Student: The target is type III pantothenate kinase from Candidatus Pelagibacter sp. TMED128: MKDLKIKKLIKIKIKNFKNLGSDRIVNAIGSNKYKNCLIIDFGTATTFDIIKNRKYEGGVIAPGINLSILNLNKFTALLPLLKLKANQKSYGKNTTEALNAGFLWGYEGLVNNIINKIILKSKTGYKIILTGGYAKLFKKFIKRKTEVDQDVTIKGTAKVFKELLL

The starting antibody Fv is: VH: EVQLVQSGAEVKKPGASVKVSCEASGYTFTDDYINWVRQATGQGPEWMGWMDPSDGTTGYAQKFQGRVTLTGDTSISTAYMELSSLRSEDTAVYYCARENGFDGDDIDYYIGLWGRGTLVTVSS VL: DIVMTQSPSILSASVGDRVTITCRASQTIAFFLAWYQQKPAEAPKLLIYKASSLLSGVPSRFSGSGSGTEFTLTISSLQPDDFGIYYCQQALTTEGNFGQGTKVEIK

A model of the two together, with the target as the first chain:
Amino acid sequence: MKDLKIKKLIKIKIKNFKNLGSDRIVNAIGSNKYKNCLIIDFGTATTFDIIKNRKYEGGVIAPGINLSILNLNKFTALLPLLKLKANQKSYGKNTTEALNAGFLWGYEGLVNNIINKIILKSKTGYKIILTGGYAKLFKKFIKRKTEVDQDVTIKGTAKVFKELLL
Amino acid sequence: EVQLVQSGAEVKKPGASVKVSCEASGYTFTDDYINWVRQATGQGPEWMGWMDPSDGTTGYAQKFQGRVTLTGDTSISTAYMELSSLRSEDTAVYYCARENGFDGDDIDYYIGLWGRGTLVTVSS
Amino acid sequence: DIVMTQSPSILSASVGDRVTITCRASQTIAFFLAWYQQKPAEAPKLLIYKASSLLSGVPSRFSGSGSGTEFTLTISSLQPDDFGIYYCQQALTTEGNFGQGTKVEIK
Repeated sequence: MKDLKIKKLIKIKIKNFKNLGSDRIVNAIGSNKYKNCLIIDFGTATTFDIIKNRKYEGGVIAPGINLSILNLNKFTALLPLLKLKANQKSYGKNTTEALNAGFLWGYEGLVNNIINKIILKSKTGYKIILTGGYAKLFKKFIKRKTEVDQDVTIKGTAKVFKELLL
Repeated sequence: EVQLVQSGAEVKKPGASVKVSCEASGYTFTDDYINWVRQATGQGPEWMGWMDPSDGTTGYAQKFQGRVTLTGDTSISTAYMELSSLRSEDTAVYYCARENGFDGDDIDYYIGLWGRGTLVTVSS
Repeated sequence: DIVMTQSPSILSASVGDRVTITCRASQTIAFFLAWYQQKPAEAPKLLIYKASSLLSGVPSRFSGSGSGTEFTLTISSLQPDDFGIYYCQQALTTEGNFGQGTKVEIK
């Protein structure tokens, strides 16, 4: 029953709808005013969710920035807990700078490359929406026009909640 | 009517700075990036940077990094381009430009609205 | 950085001629290409977006084609109002690199 109500809010083109994480569906619903969009969520995982012709088309899942930072700190003797910053040094001259360069340029590359793989095979452009904890930090490093919407998850949750109560 | 109205021509000496204004009207200023593009005589247009009026975020061409500052004032729907340490090769017409509106159409990556341009002349 | 290269640099033609301008990108830009017309002392005007989509109000004698790295602007029957400089622009990235231009002048 809940799955049928969620399908009313957005059309889904993939099988096994229940295997798609609820946060990813909620973000898609929160962006349903857009005909074609790509939602990039810097959350627990780094997720990419594609809406095409108002239908959930598919997505990509990449490692989360904070989980990766925490794992390096936890499982190495010498790597500190990084507080990622937008400084633009190409490489570090100390451990903290080296970690920051790795995460900054690594995720700049990861995000832009995945966007390219999605866009270069499409016959349409996408509104690119950034959300999650690193959206504002990475906006300037993304080579396409983007919109930061930190409320997209809350908007989607409110729409699902409203539909379930009625 | 949708338009971008730029400030008037400027004459500057080498080493000075210039600040060109671009007032938007007929649309919601915060909906779209403002781009700055310059064009020297006999040359093609050269992209300088973008500014998102909704949050003040900017991106600059590497050639101008450190010399250009793009800002906006949402209370008067006006964008600004400031270029410092002027040289004679900075003599050009400077345009502000808006990508076409984002209305579920992928035309928004294409520049459909241009200001008339501001001539900046840098000479001794 | 994506380099856009136009050919020819100058094209002499008569009214009524079919005119073809070529634009090459240094790497694939898929369909993210625009064509602009610029007349003396004016800002560029967008003619074509998405390589082949004609902007509303642009005469149907203008057409665009191509994808990937090779693109063509065609004017099927050149009119007096069509003389000027034409630019291609990559629209894949926010840098939006322009070609160096093709001047279409009276033969």

Tutor: All structures and binding outcomes here are computed predictions, not assay measurements.

Student: Numbering each chain sequentially, what happens with light Thr28 to Phe and light Thr94 to Asp?

Tutor: Computed binding drops sharply, and the mutant has no reliable pose. In the parent, the best design so far, light Thr28 in CDR-L1 only grazes target Leu120. Light Thr94 in CDR-L3 rests against target Lys143 and Arg144, sharing a backbone hydrogen bond with the lysine. Aspartate may fit poorly despite its complementary charge, but either change could be responsible.

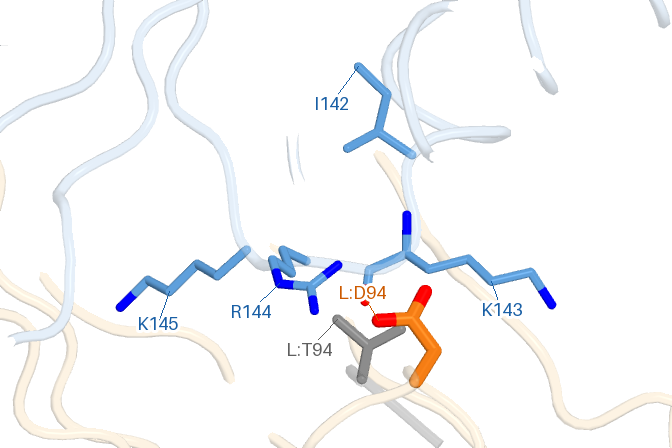
Light Thr94 to Asp is overlaid on the parent's pose, with the old side chain gray, the new one orange and target Ile142 through Lys145 blue. These views use one predicted model apiece and draw its polar contacts as dashes; only those that persist from model to model count as bonds in the text.

Student: What about heavy Tyr33 to Val with light Ile29 to Pro?

Tutor: That is computed to be very unfavorable, with no dependable pose. Heavy Tyr33 in CDR-H1 lies against target Lys139 and Lys145 and hydrogen-bonds to the Thr146 backbone. Valine probably cannot reach as far. Light Ile29 hardly meets the target, though proline could distort CDR-L1.

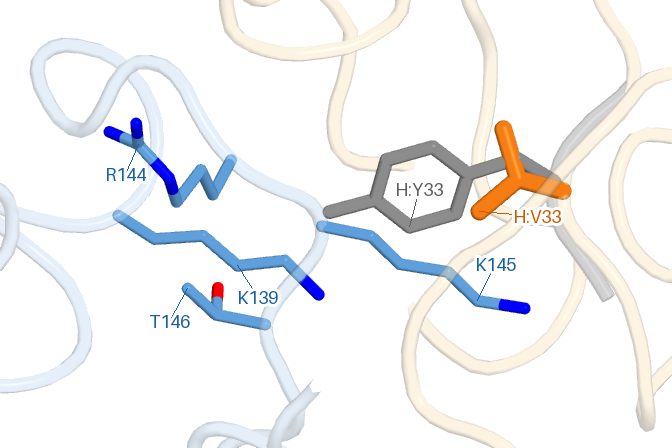
Heavy Tyr33 to Val is overlaid near target Lys139, Lys145 and Thr146.

Student: And heavy Tyr33 to Asp with heavy Gly104 to Asp?

Tutor: Computed binding falls steeply, leaving the pose uncertain. An acid near the target lysines may be no substitute for the ring's packing. Heavy Gly104 has no stable contact, but its flexibility could matter to CDR-H3.

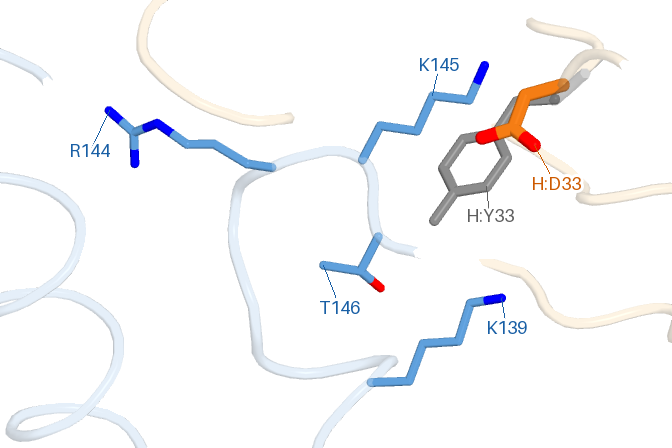
Heavy Tyr33 to Asp is overlaid beside target Lys139, Lys145 and Thr146.

Student: How do light Phe31 to Tyr and light Thr94 to Leu fare?

Tutor: Computed binding goes up, and this mutant becomes the parent. Light Phe31 in CDR-L1 lies along target Ser122 through Thr124; tyrosine hydrogen-bonds to the Lys123 and Thr124 backbone. Light Leu94 keeps threonine's contacts and also reaches target Lys145, plausibly because leucine suits the hydrocarbon stems of these basic residues. Elsewhere, heavy Tyr33 gains another hydrogen bond to target Thr146. Neither change can take sole credit.

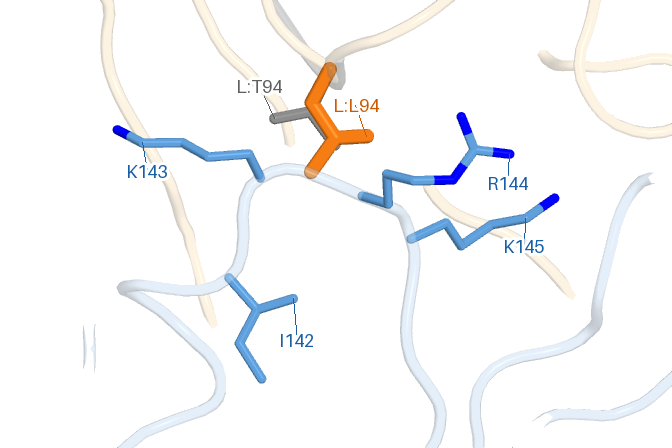
Light Thr94 to Leu is shown with target Ile142 through Lys145.

Student: What of heavy Asp103 to Asn and heavy Asp106 to Asn?

Tutor: Computed binding is about the same, so the parent stays. In CDR-H3, position 103 loses faint contact with target Tyr34 and Lys35, while 106 keeps its hydrogen bond to the target Gly125 backbone. Neither charge seems essential.

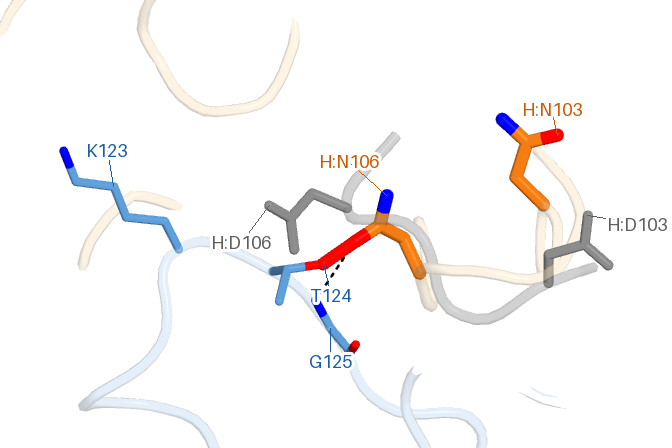
Heavy Asp103 to Asn and Asp106 to Asn appear with target Lys123 through Gly125.

Student: And heavy Tyr33 to Phe with heavy Asp105 to Gly?

Tutor: Computed binding goes far down. Phenylalanine still sits against target Lys139 and Lys145 but loses both hydrogen bonds to Thr146, suggesting the hydroxyl matters. However, glycine also removes a glancing contact with target Lys35 and may loosen CDR-H3.

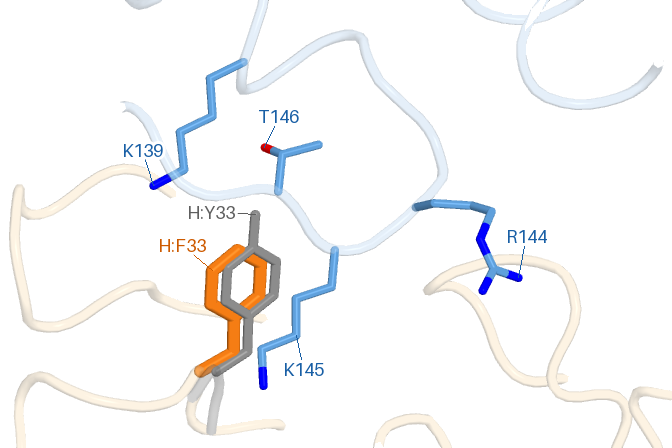
Heavy Tyr33 to Phe is shown among target Lys139, Lys145 and Thr146.

Student: What follows from heavy Gly59 to Ala and light Phe32 to Arg?

Tutor: The pair is computed to be favorable and is carried forward. Where light Phe32 in CDR-L1 leans on target Ile119, arginine hydrogen-bonds to the backbone of Ile119, Leu120 and Ser122. Carbonyls exposed at a helix end suit arginine, perhaps outweighing repulsion from nearby target Arg144. Heavy Ala59 in CDR-H2 just brushes target Lys140. The pose also shifts and sheds some CDR-H3 contacts, so the cause is not isolated.

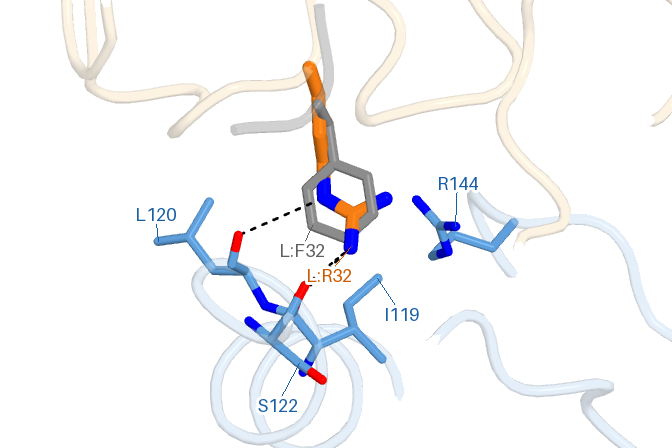
Light Phe32 to Arg appears with target Ile119, Leu120, Ser122 and Arg144.

Student: How about heavy Asp32 to Gly and heavy Asp106 to Tyr?

Tutor: Computed binding holds roughly level, and the parent remains. Heavy position 106 skims target Gly125 either way. Glycine gives up CDR-H1's salt bridge to target Lys145, perhaps tolerably because heavy Glu99 also pairs with that lysine.

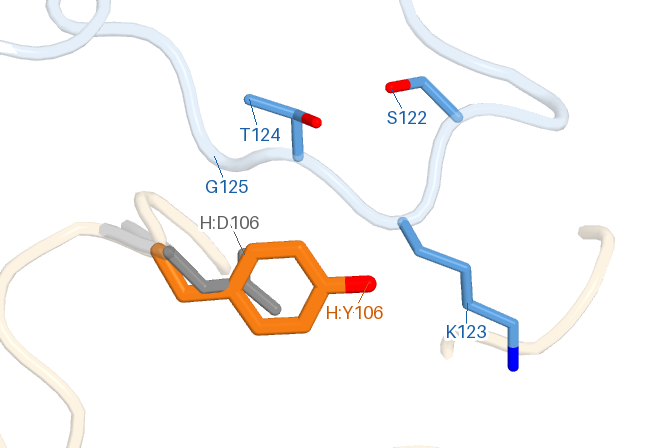
Heavy Asp106 to Tyr is shown near target Ser122 through Gly125.

Student: And heavy Thr57 to Arg with heavy Asp106 to Pro?

Tutor: This is computed to be strongly unfavorable, without a trustworthy pose. Heavy Thr57 in CDR-H2 rests on target Lys139 and Lys140, which may repel arginine. Proline replaces a marginal contact but could bend CDR-H3.

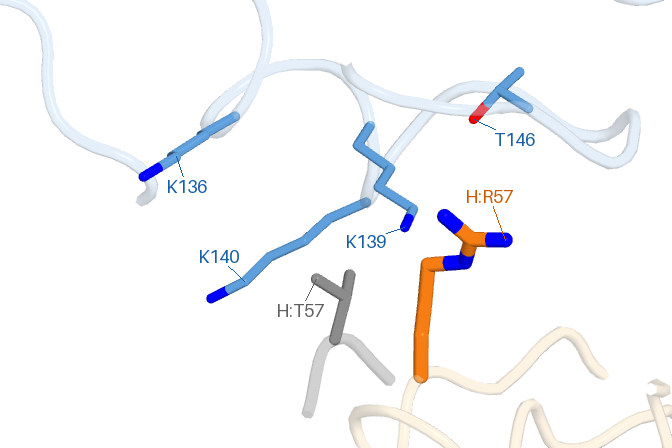
Heavy Thr57 to Arg appears with target Lys136, Lys139 and Lys140.

Student: What do heavy Asp55 to Tyr and heavy Thr57 to Leu do?

Tutor: They send computed binding far down, and no clear pose emerges. Tyrosine cannot reproduce heavy Asp55's salt bridge to target Lys139, and two larger side chains may crowd CDR-H2.

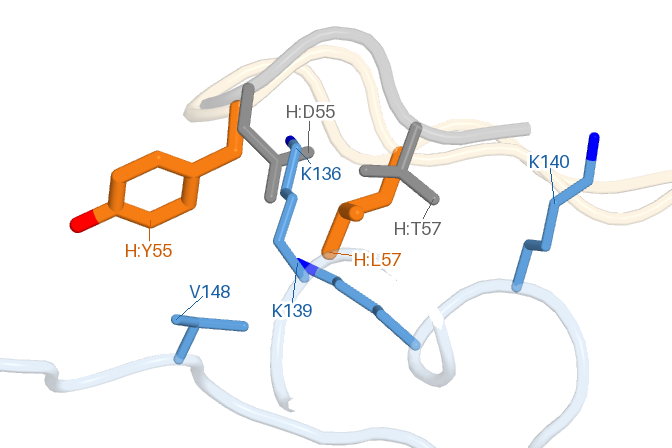
Heavy Asp55 to Tyr and Thr57 to Leu are overlaid near target Lys136, Lys139 and Lys140.

Student: And heavy Asp52 to Asn with light Ile29 to Met?

Tutor: Computed binding plunges, with the pose unresolved. Heavy Asp52 in CDR-H2 also forms a salt bridge with target Lys139. Asparagine is similar in size but neutral, so lost charge is a plausible cause, although methionine might disturb CDR-L1.

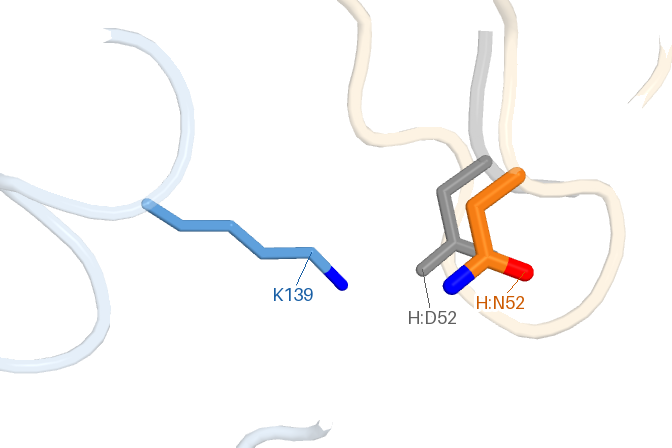
Heavy Asp52 to Asn is overlaid beside target Lys139.

Student: What about heavy Asp32 to Glu and heavy Asp105 to Asn?

Tutor: Computed binding barely moves, so neither is kept. Glutamate preserves the salt bridge to target Lys145. Heavy position 105 trades a hydrogen bond to target Asn36 for faint contacts in that area.

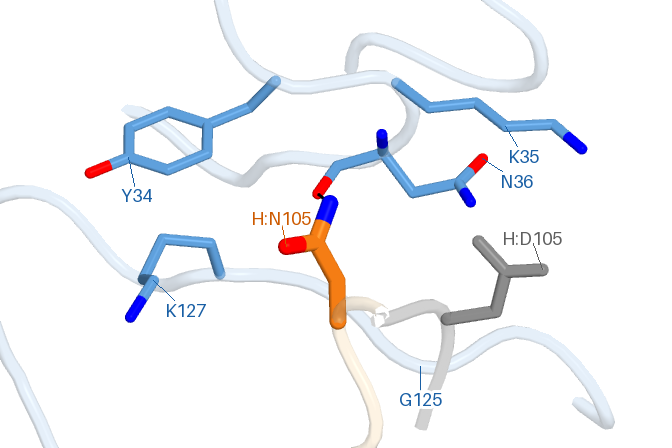
Heavy Asp105 to Asn appears with target Lys35, Asn36 and Gly125.

Student: How does heavy Ala59 to Glu with light Tyr31 to His fare?

Tutor: It is computed to be highly unfavorable and yields no reliable pose. Light Tyr31 currently lies against target Ser122 and Lys123 and bonds to the Ser122 backbone; histidine may cover them less well. Glutamate could be too large at heavy 59, despite target Lys140 nearby.

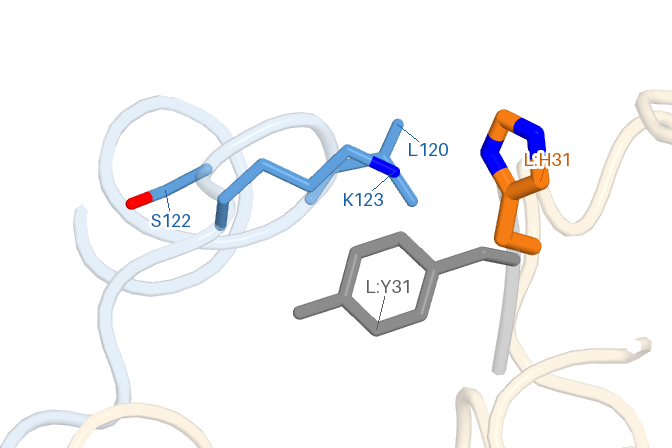
Light Tyr31 to His is overlaid near target Leu120, Ser122 and Lys123.

Student: And heavy Asp55 to Leu with light Leu94 to Met?

Tutor: Computed binding drops greatly, and the pose is uncertain. Again an acidic partner of target Lys139 disappears. Methionine may also fit target Lys143 and Arg144 less well than leucine does.

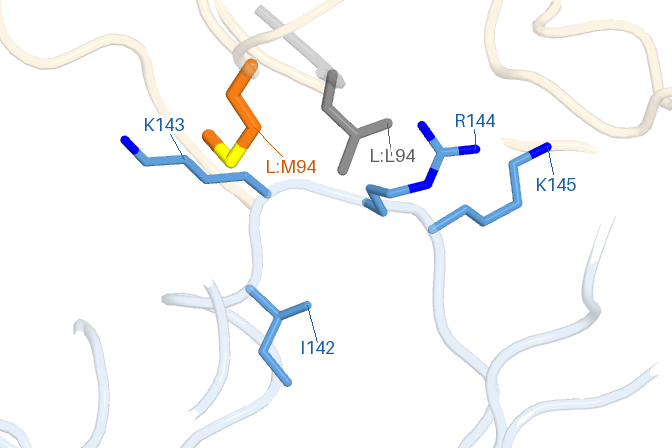
Light Leu94 to Met is overlaid beside target Ile142 through Lys145.

Student: What happens with light Ala30 to Asp and light Tyr31 to Phe?

Tutor: Computed binding rises, making this the parent. Light position 30 stays against target Leu120, and light Arg32 gains packing there. The restored phenylalanine keeps contact with target Lys123 but loses Ser122. These contacts do not clearly explain the gain, though aspartate may suit the positively charged surroundings.

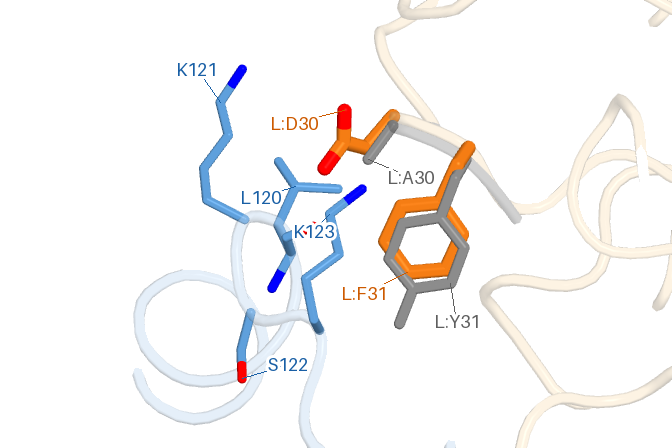
Light Ala30 to Asp and Tyr31 to Phe appear with target Leu120 through Lys123.

Student: And heavy Asp55 to Glu with heavy Thr57 to His?

Tutor: Computed binding goes down a long way. Glutamate keeps the charge yet loses the salt bridge to target Lys139, only grazing Lys136. Histidine contacts target Lys136 and Lys139, giving up Lys140. Geometry appears to matter alongside charge.

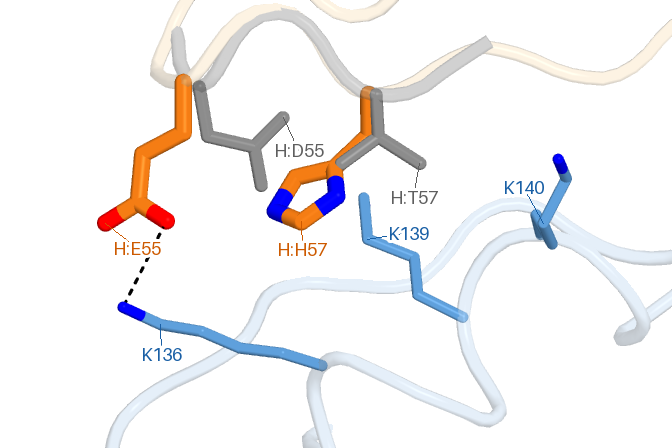
Heavy Asp55 to Glu and Thr57 to His appear with target Lys136, Lys139 and Lys140.

Student: Which design comes out best overall?

Tutor: The one with heavy Gly59 to Ala and light Ala30 to Asp, Phe32 to Arg and Thr94 to Leu. Its computed binding is far above the start's, and its interface is confidently predicted: VH: EVQLVQSGAEVKKPGASVKVSCEASGYTFTDDYINWVRQATGQGPEWMGWMDPSDGTTAYAQKFQGRVTLTGDTSISTAYMELSSLRSEDTAVYYCARENGFDGDDIDYYIGLWGRGTLVTVSS VL: DIVMTQSPSILSASVGDRVTITCRASQTIDFRLAWYQQKPAEAPKLLIYKASSLLSGVPSRFSGSGSGTEFTLTISSLQPDDFGIYYCQQALTLEGNFGQGTKVEIK

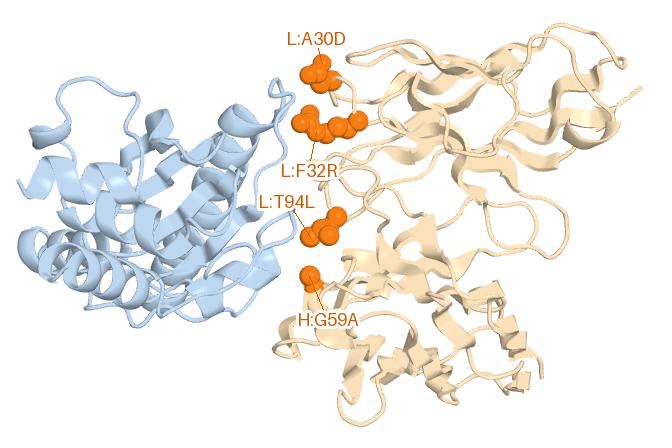
The whole final complex shows the target pale blue, the binder pale orange and side chains differing from the start as orange spheres.

Student: What does this target want from a binder?

Tutor: The predictions favor short acids at heavy 52 and 55 for target Lys139, with compact residues at heavy 57 and 59. They favor tyrosine at heavy 33, its ring against target Lys139 and Lys145 and its hydroxyl available to Thr146. Heavy Glu99 and Asp108 pair with target Lys145 and Arg144, though neither is varied.

On the light chain, they favor leucine at 94 against target Lys143 and Arg144, arginine at 32 for the backbone around target Leu120, and aspartate at 30 beside phenylalanine at 31. Heavy 32, 103 and 106 appear to tolerate some substitutions.

The predictions argue against replacing heavy Tyr33, neutralizing or enlarging the acids facing target Lys139, or adding acids merely because the site is basic. Since every mutant pairs two changes, these individual preferences remain inferences.